How does a small helical binder cover a patch of nonpolar and aromatic side chains when charged groups crowd in around it? That is the problem at this site on the helix-turn-helix type 11 domain-containing protein, where valines and tyrosines lie among several arginines and a glutamate, spread over helices and strands. Burying nonpolar surface generally pays, but any polar group that loses its water needs a new partner.

Target sequence: MGRKKVDASAVSLTSLRAARLYRLLTLLRSGPQTRAALLRRLKLDVRGFYRDLESLRALGIEVNVGDDTKYTLVGEVDDALAKLPFPDPGLNVRDALQLSIGNSSAHRKLKQRVNSFLNGPRGGPNKPR

Starting minibinder, 80 residues: PSLEEIIRSILERGKRRGMHPFMAAYMAKTVAYRYKGEELKEALAILLRAMRQTYSEKDYEDLKVIYYTPERLAEAEALQ

Modelled complex:
């Protein structure tokens, strides 16, 4: 089951991968980390770790590795989290309506999605006319 | 020095230091991604060639799978 498709260069994320990327970003918040520490804490093998780093790069989240072989997040974690897509939370219409009540930018985003669902189903996902 | 010399130097220095090929290639790829558009395609083609020249066949095949989407790989191979 596909989660997100935008353009040809977009990164597709499952909820398990999104959660792992979130954990990786939070580990990097406290400063430089060795690969060994990251693999151990995330329970990843080497292939999975570099695949995750490539997913972050595709989202525009930059992680550098220095001559000391430690990995660092470029910029602030909060800015990186703004680029990390959140997977479909499985909200029903009643709960989405309740959660859309509020004035923050996040509330407005949810309200926009709810309004698009209610007012314009033909432009969205695979629905018949 | 040329971009190819820089990228080869990163991989060769990493290899001399016993650095895992995935880490050394990650560093080299970071240099390539400083370019955009057609220049990025050329940089990724240079990286592909440098990896082939530096690593064993097994490591090279692993690096291709991890660091290149099928589209990027096809583009880089077309520039070989």
């Amino acid at each position: 089951m596909g989660r997100k498709k935008v353009d040809a260069s977009a990164v597709s994320l499952t909820s398990l991968r999104a959660a792992r990327l979130y954990r990786l970003l939070t580990l990097l918040r406290s400063g430089p980390q060795t690969r060994a520490a990251l693999l151990r804490r995330l329970k990843l093998d080497v292939r999975g770790f570099y695949r995750d780093l490539e997913s972050l790069r595709a989202l525009g989240i930059e992680v550098n590795v220095g001559d000391d072989t430690k990995y660092t997040l470029v910029g602030e974690v909060d800015d990186a989290l703004a680029k990390l897509p959140f997977p479909d939370p499985g909200l029903n219409v009643r709960d989405a309506l309740q959660l859309s009540i509020g004035n923050s930018s996040a509330h407005r985003k949810l309200k926009q999605r709810v309004n698009s669902f209610l007012n314009g189903p033909r432009g969205g996902p695979n629905k018949p006319r | 020095p040329s971009l190819e010399e820089i990228i080869r130097s990163i991989l060769e220095r990493g290899k001399r230091r016993g650095m895992h090929p995935f880490m050394a290639a990650y560093m080299a790829k970071t240099v390539a991604y400083r370019y955009k558009g057609e220049e990025l395609k050329e940089a990724l083609a240079i990286l592909l060639r440098a990896m082939r020249q530096t690593y064993s066949e097994k490591d090279y095949e692993d690096l291709k799978v991890i660091y290149y989407t099928p589209e990027r790989l096809a583009e880089a191979e077309a520039l070989q």

Every structure here, and the effect of every edit, comes from computation rather than measurement. Each mutant is made from the best design so far, the baseline, and compared with it. At the start, the binder meets the target mainly through its helices 2 and 4.

## Mutant 1: F22->L

Binder F22, in helix 2, rests against target V46, R47 and Y50, and this edit trades its ring for leucine. The predicted effect is negative. The mutant has no reliable placement on the target, so its contacts can't be read, but keeping the position hydrophobic is apparently not enough.

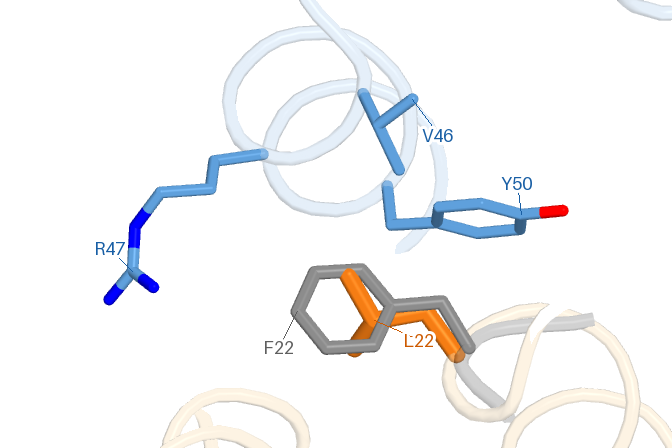
F22->L laid onto the baseline pose, with the old side chain gray, the new one orange, and target V46, R47 and Y50 blue. These views use one predicted model apiece and draw its polar contacts as dashes; the discussion ignores those that don't recur across predictions.

## Mutant 2: D62->W

In helix 4, binder D62 lies against target R47 and forms a salt bridge with it. Putting tryptophan there is predicted to be harmful. No trustworthy pose emerges. Tryptophan can stack on arginine, but it cannot supply a countercharge, and the missing ion pair is a likely cost.

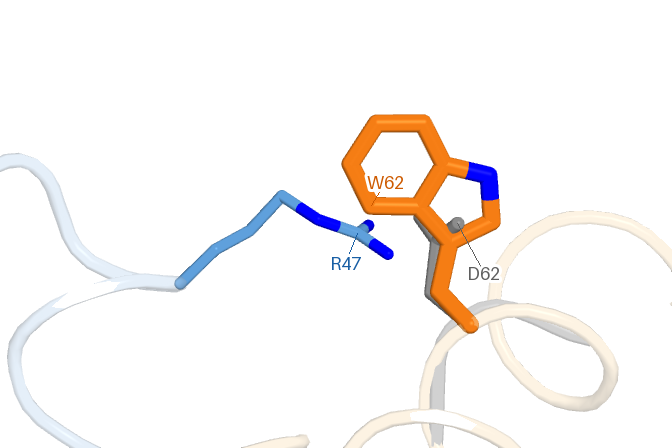
D62->W overlaid on the baseline pose beside target R47.

## Mutant 3: Y67->I

Binder Y67, also in helix 4, contacts target Y50 and E54. The change to isoleucine is predicted to be deleterious. How this mutant sits is uncertain, though a shorter, branched side chain plausibly fails to cover the surface that the tyrosine ring reaches.

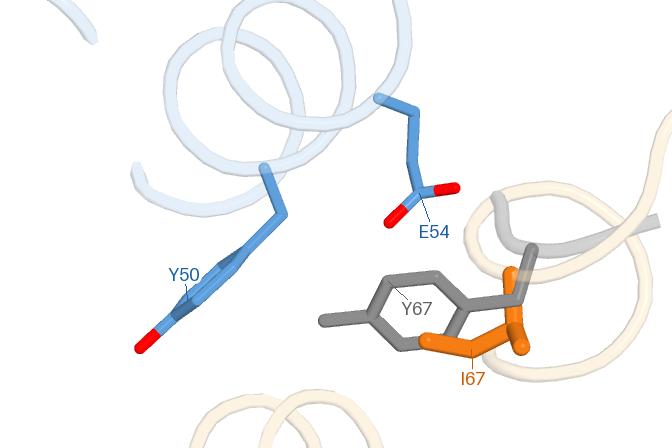
Y67->I superimposed on the baseline pose, with target Y50 and E54.

## Mutant 4: F22->V

This edit puts valine in place of binder F22, the ring that meets target V46, R47 and Y50. It is predicted to be neutral, and the starting design remains the baseline. The pose is again unreliable, so contacts can't explain why valine fares better than leucine. The result does suggest that the ring is dispensable.

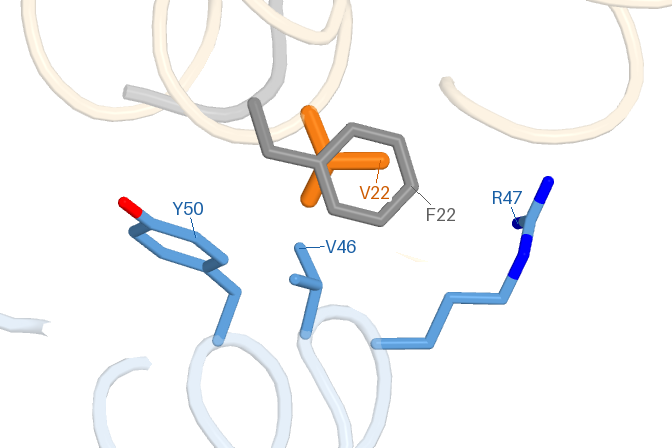
F22->V with target V46, R47 and Y50.

## Mutant 5: T30->N

Binder T30, in helix 2, only grazes target R57 and N64. With asparagine in its place, the predicted effect is strongly positive, and this mutant becomes the baseline. N30 hydrogen bonds to target R57 and to the backbone of target V63. An amide reaches farther than threonine's hydroxyl and has separate donor and acceptor groups, which probably lets it tie a target helix and strand together.

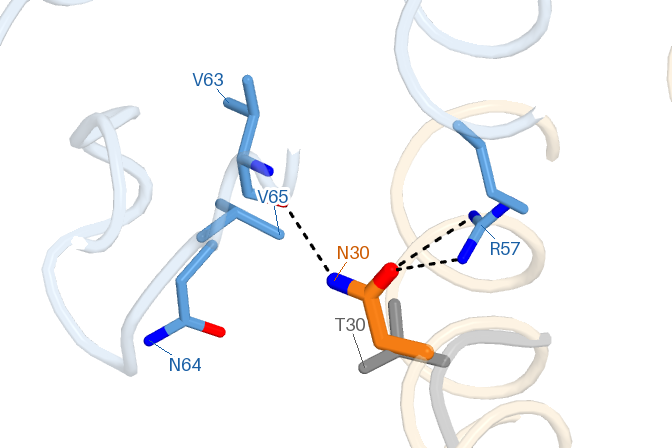
T30->N among target R57, V63, N64 and V65.

## Mutant 6: R17->V

From helix 1, binder R17 hydrogen bonds to the backbone of target D67. Swapping it for valine is predicted to be harmful. V17 makes no consistent contact with the target. Its side chain is short and has no donor, so the edit likely removes a useful tether at the edge of the site.

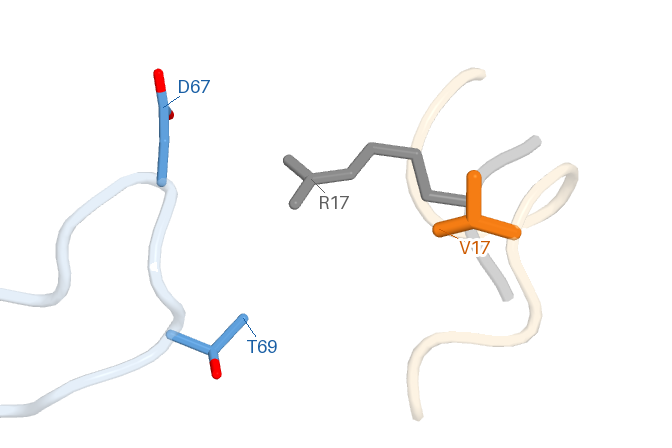
R17->V near target D67 and T69.

## Mutant 7: I66->Q

Binder I66, in helix 4, sits against target R47 and Y50. Glutamine here is predicted to be harmless but brings no gain, so isoleucine stays. Q66 keeps the contact with Y50 and hydrogen bonds to the backbone of R47. The new bond may roughly repay the loss of nonpolar packing.

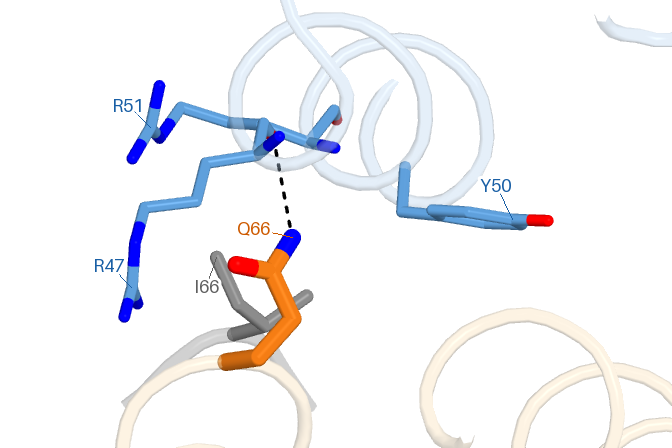
I66->Q alongside target R47, Y50 and R51.

## Mutant 8: M23->L

In the current baseline, binder M23 extends from helix 2 to touch target R35, T69 and Y71. Leucine is predicted to be strongly deleterious. The mutant finds no dependable pose. Although the two residues are similar in size, leucine branches closer to the backbone and may not fit where the slender methionine does.

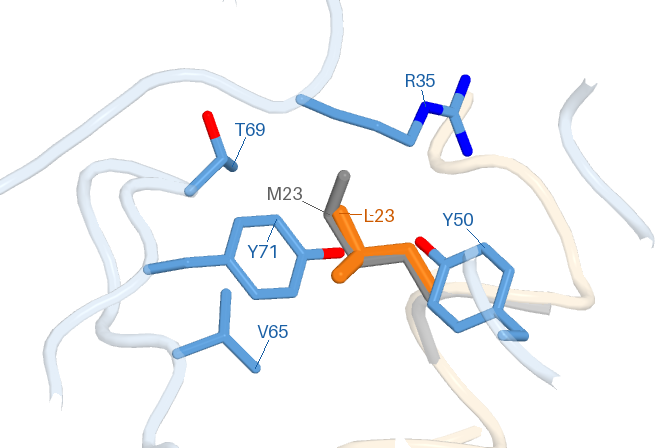
M23->L laid onto the baseline pose, with target R35, Y50, V65, T69 and Y71.

## Mutant 9: I66->E

Glutamate now replaces binder I66, next to target R47 and Y50. The predicted effect is strongly negative, and the binding geometry is unresolved. Since the similarly shaped glutamine is tolerated, charge is the likely culprit. A carboxylate could be costly to bury here or could repel the binder's own D62, even with a target arginine close by.

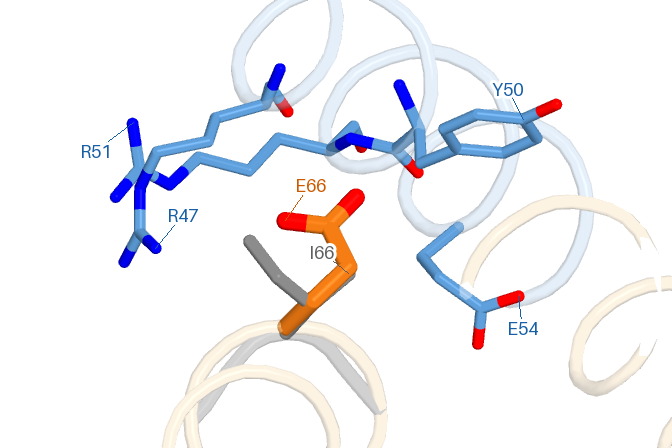
I66->E overlaid on the baseline pose, with target R47, Y50, R51 and E54.

## Mutant 10: R13->Q

Binder R13, in helix 1, makes only glancing contact with target D67. Changing it to glutamine is predicted to be very harmful. There is no reliable pose, and so faint a contact doesn't explain so large a loss. Longer-range attraction to D67 or a role in the binder's own fold are possibilities.

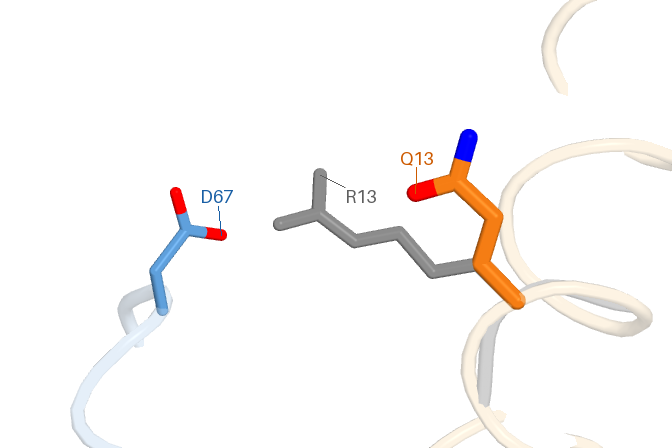
R13->Q superimposed on the baseline pose near target D67.

## Mutant 11: N30->L

Binder N30 hydrogen bonds to target R57 and the V63 backbone, and this edit substitutes leucine. It is predicted to be highly deleterious. The mutant can't be placed with confidence, but leucine's side chain can make neither bond despite its similar size. Together with threonine's weaker showing, this points to the amide itself as what matters.

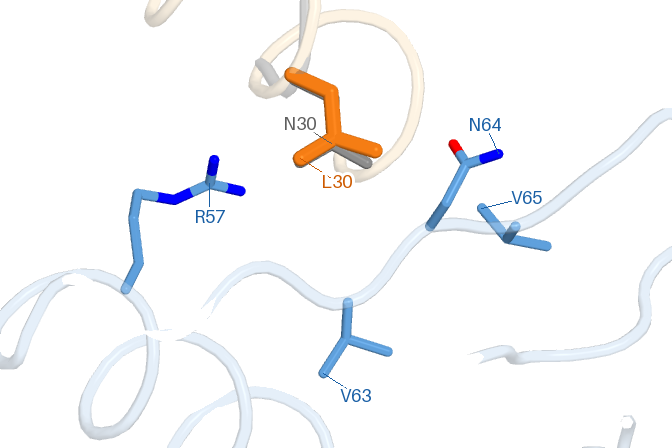
N30->L laid onto the baseline pose, with target R57, V63, N64 and V65.

## Mutant 12: F22->G

Glycine removes the side chain of binder F22, which still leans on target V46, R47 and Y50. The edit is predicted to be beneficial and joins N30 in the baseline.

G22 hardly brushes Y50, but the backbone of binder M23 now hydrogen bonds to that tyrosine, while binder Y26 loses contact with target Y71. Clearing the side chain may let Y50 approach the helix backbone. Size alone is an incomplete explanation, since on the starting design leucine fares worse than the larger phenylalanine and valine only ties with it.

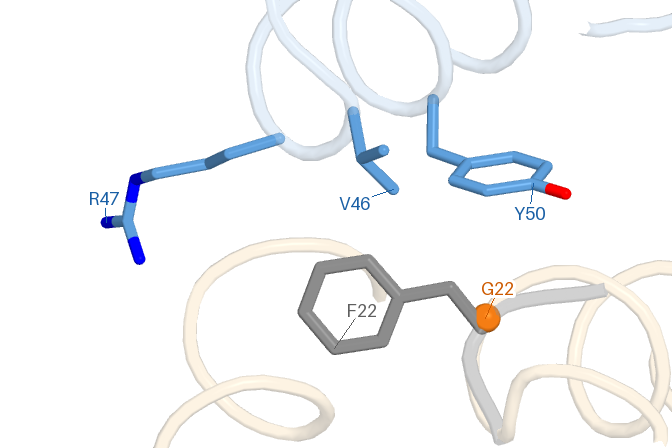
F22->G beside target V46, R47 and Y50.

## Mutant 13: V65->W

The binder's own V65, in helix 4, scarcely reaches target R51. Enlarging it to tryptophan has a strongly negative predicted effect. W65 gains no lasting target contact. The contacts don't account for the size of the drop, though the bulky ring might disturb how helix 4 sits.

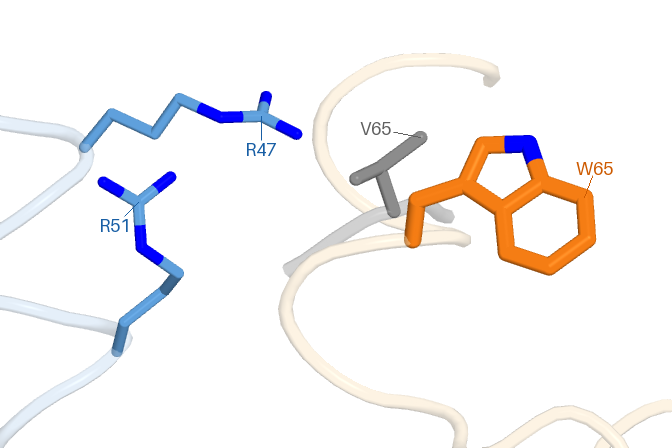
Binder V65->W with target R47 and R51.

## Mutant 14: I66->T

Binder I66, which now touches target R51 as well as R47 and Y50, becomes threonine. This is predicted to be very harmful, and no convincing pose results. Threonine keeps isoleucine's branching but has less reach and less nonpolar surface. Taken with glutamine and glutamate, it suggests that the position needs an uncharged side chain long enough to meet Y50.

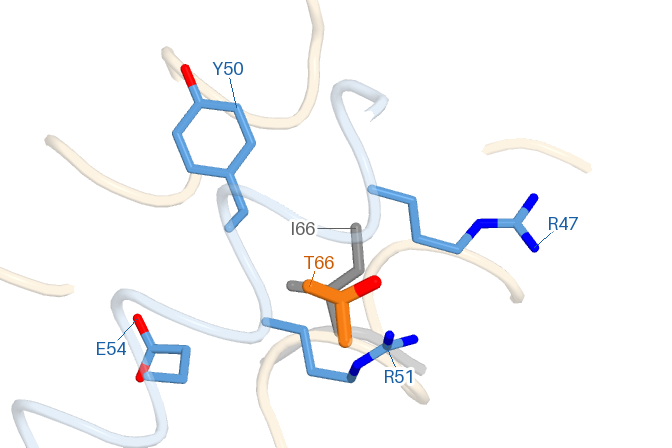
I66->T among target R47, Y50, R51 and E54.

## Mutant 15: M23->E

Binder M23 contacts target V65, T69 and Y71, with its backbone hydrogen bonded to target Y50. Glutamate is predicted to be helpful, and the baseline takes it up alongside G22 and N30.

E23 forms a salt bridge with target R35, and it both hydrogen bonds to and lies against Y50 and Y71. Binder Y26 regains its contact with Y71, while binder H20 loses its contact with R35. Like methionine and unlike leucine, glutamate has an unbranched two-carbon stem. Its charge probably suits this spot because an arginine and two tyrosine hydroxyls can replace the water it gives up.

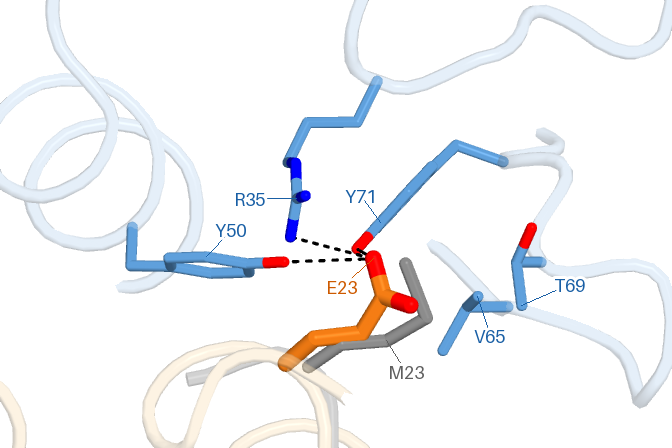
M23->E surrounded by target R35, Y50, V65, T69 and Y71.

## Mutant 16: Y33->E

Binder Y33, farther along helix 2, lies against target R57. The predicted effect of glutamate is negligible, so the baseline keeps tyrosine. E33 still touches R57 but forms no salt bridge. Either side chain seems able to provide that contact, and opposite charges need not pair just because they are neighbors.

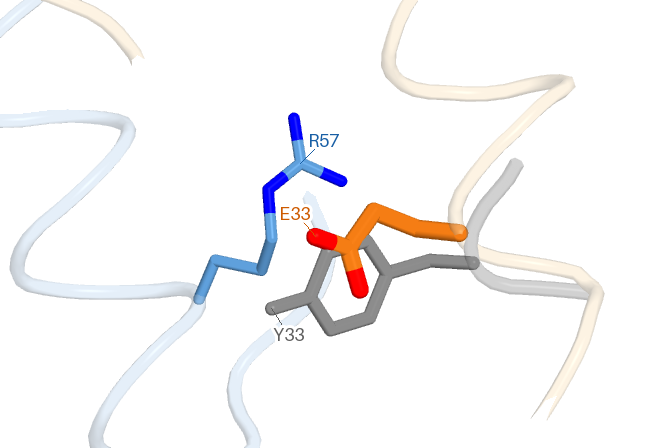
Y33->E next to target R57.

## The final design

The best design carries F22->G, M23->E and T30->N. Their combined predicted effect is strongly positive relative to the start, and the interface is modelled with confidence.

Final sequence: PSLEEIIRSILERGKRRGMHPGEAAYMAKNVAYRYKGEELKEALAILLRAMRQTYSEKDYEDLKVIYYTPERLAEAEALQ

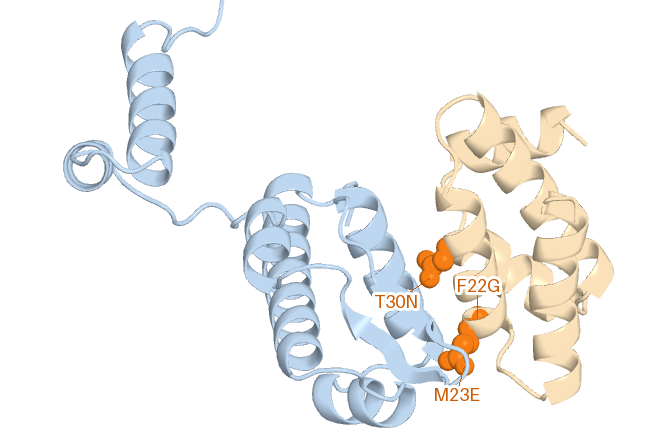
The whole final complex, with the target pale blue, the binder pale orange and the side chains that differ from the start as orange spheres.

## What this target wants

The predictions favor a binder whose helix 2 sets well-matched polar groups around an aromatic center. Binder position 23 does best with glutamate, meeting target R35, Y50 and Y71, and position 30 with asparagine, bridging target R57 and the V63 backbone. Glycine is the best residue tried at 22. In the middle, binder Y26 covers target Y50, L53, V63, V65 and Y71, while binder M27 touches target V65 and binder K29 pairs with target E54. Those three binder positions are never edited, so their value is inferred from contacts alone.

On helix 4, the predictions favor aspartate at 62 for target R47, an uncharged side chain with enough reach at 66 (isoleucine or glutamine), and tyrosine at 67 against target Y50 and E54. They also favor keeping binder R13 and R17 on helix 1, peripheral as they look. Position 33 accepts tyrosine or glutamate.

The choices to avoid on the binder, by these predictions, are leucine at 22, 23 or 30, tryptophan at 62 or 65, and glutamate or threonine at 66. Adding acids simply because the site is rich in arginine is not favored either: of the three glutamates tried, only the one modelled with a salt bridge and hydrogen bond partners is predicted to help.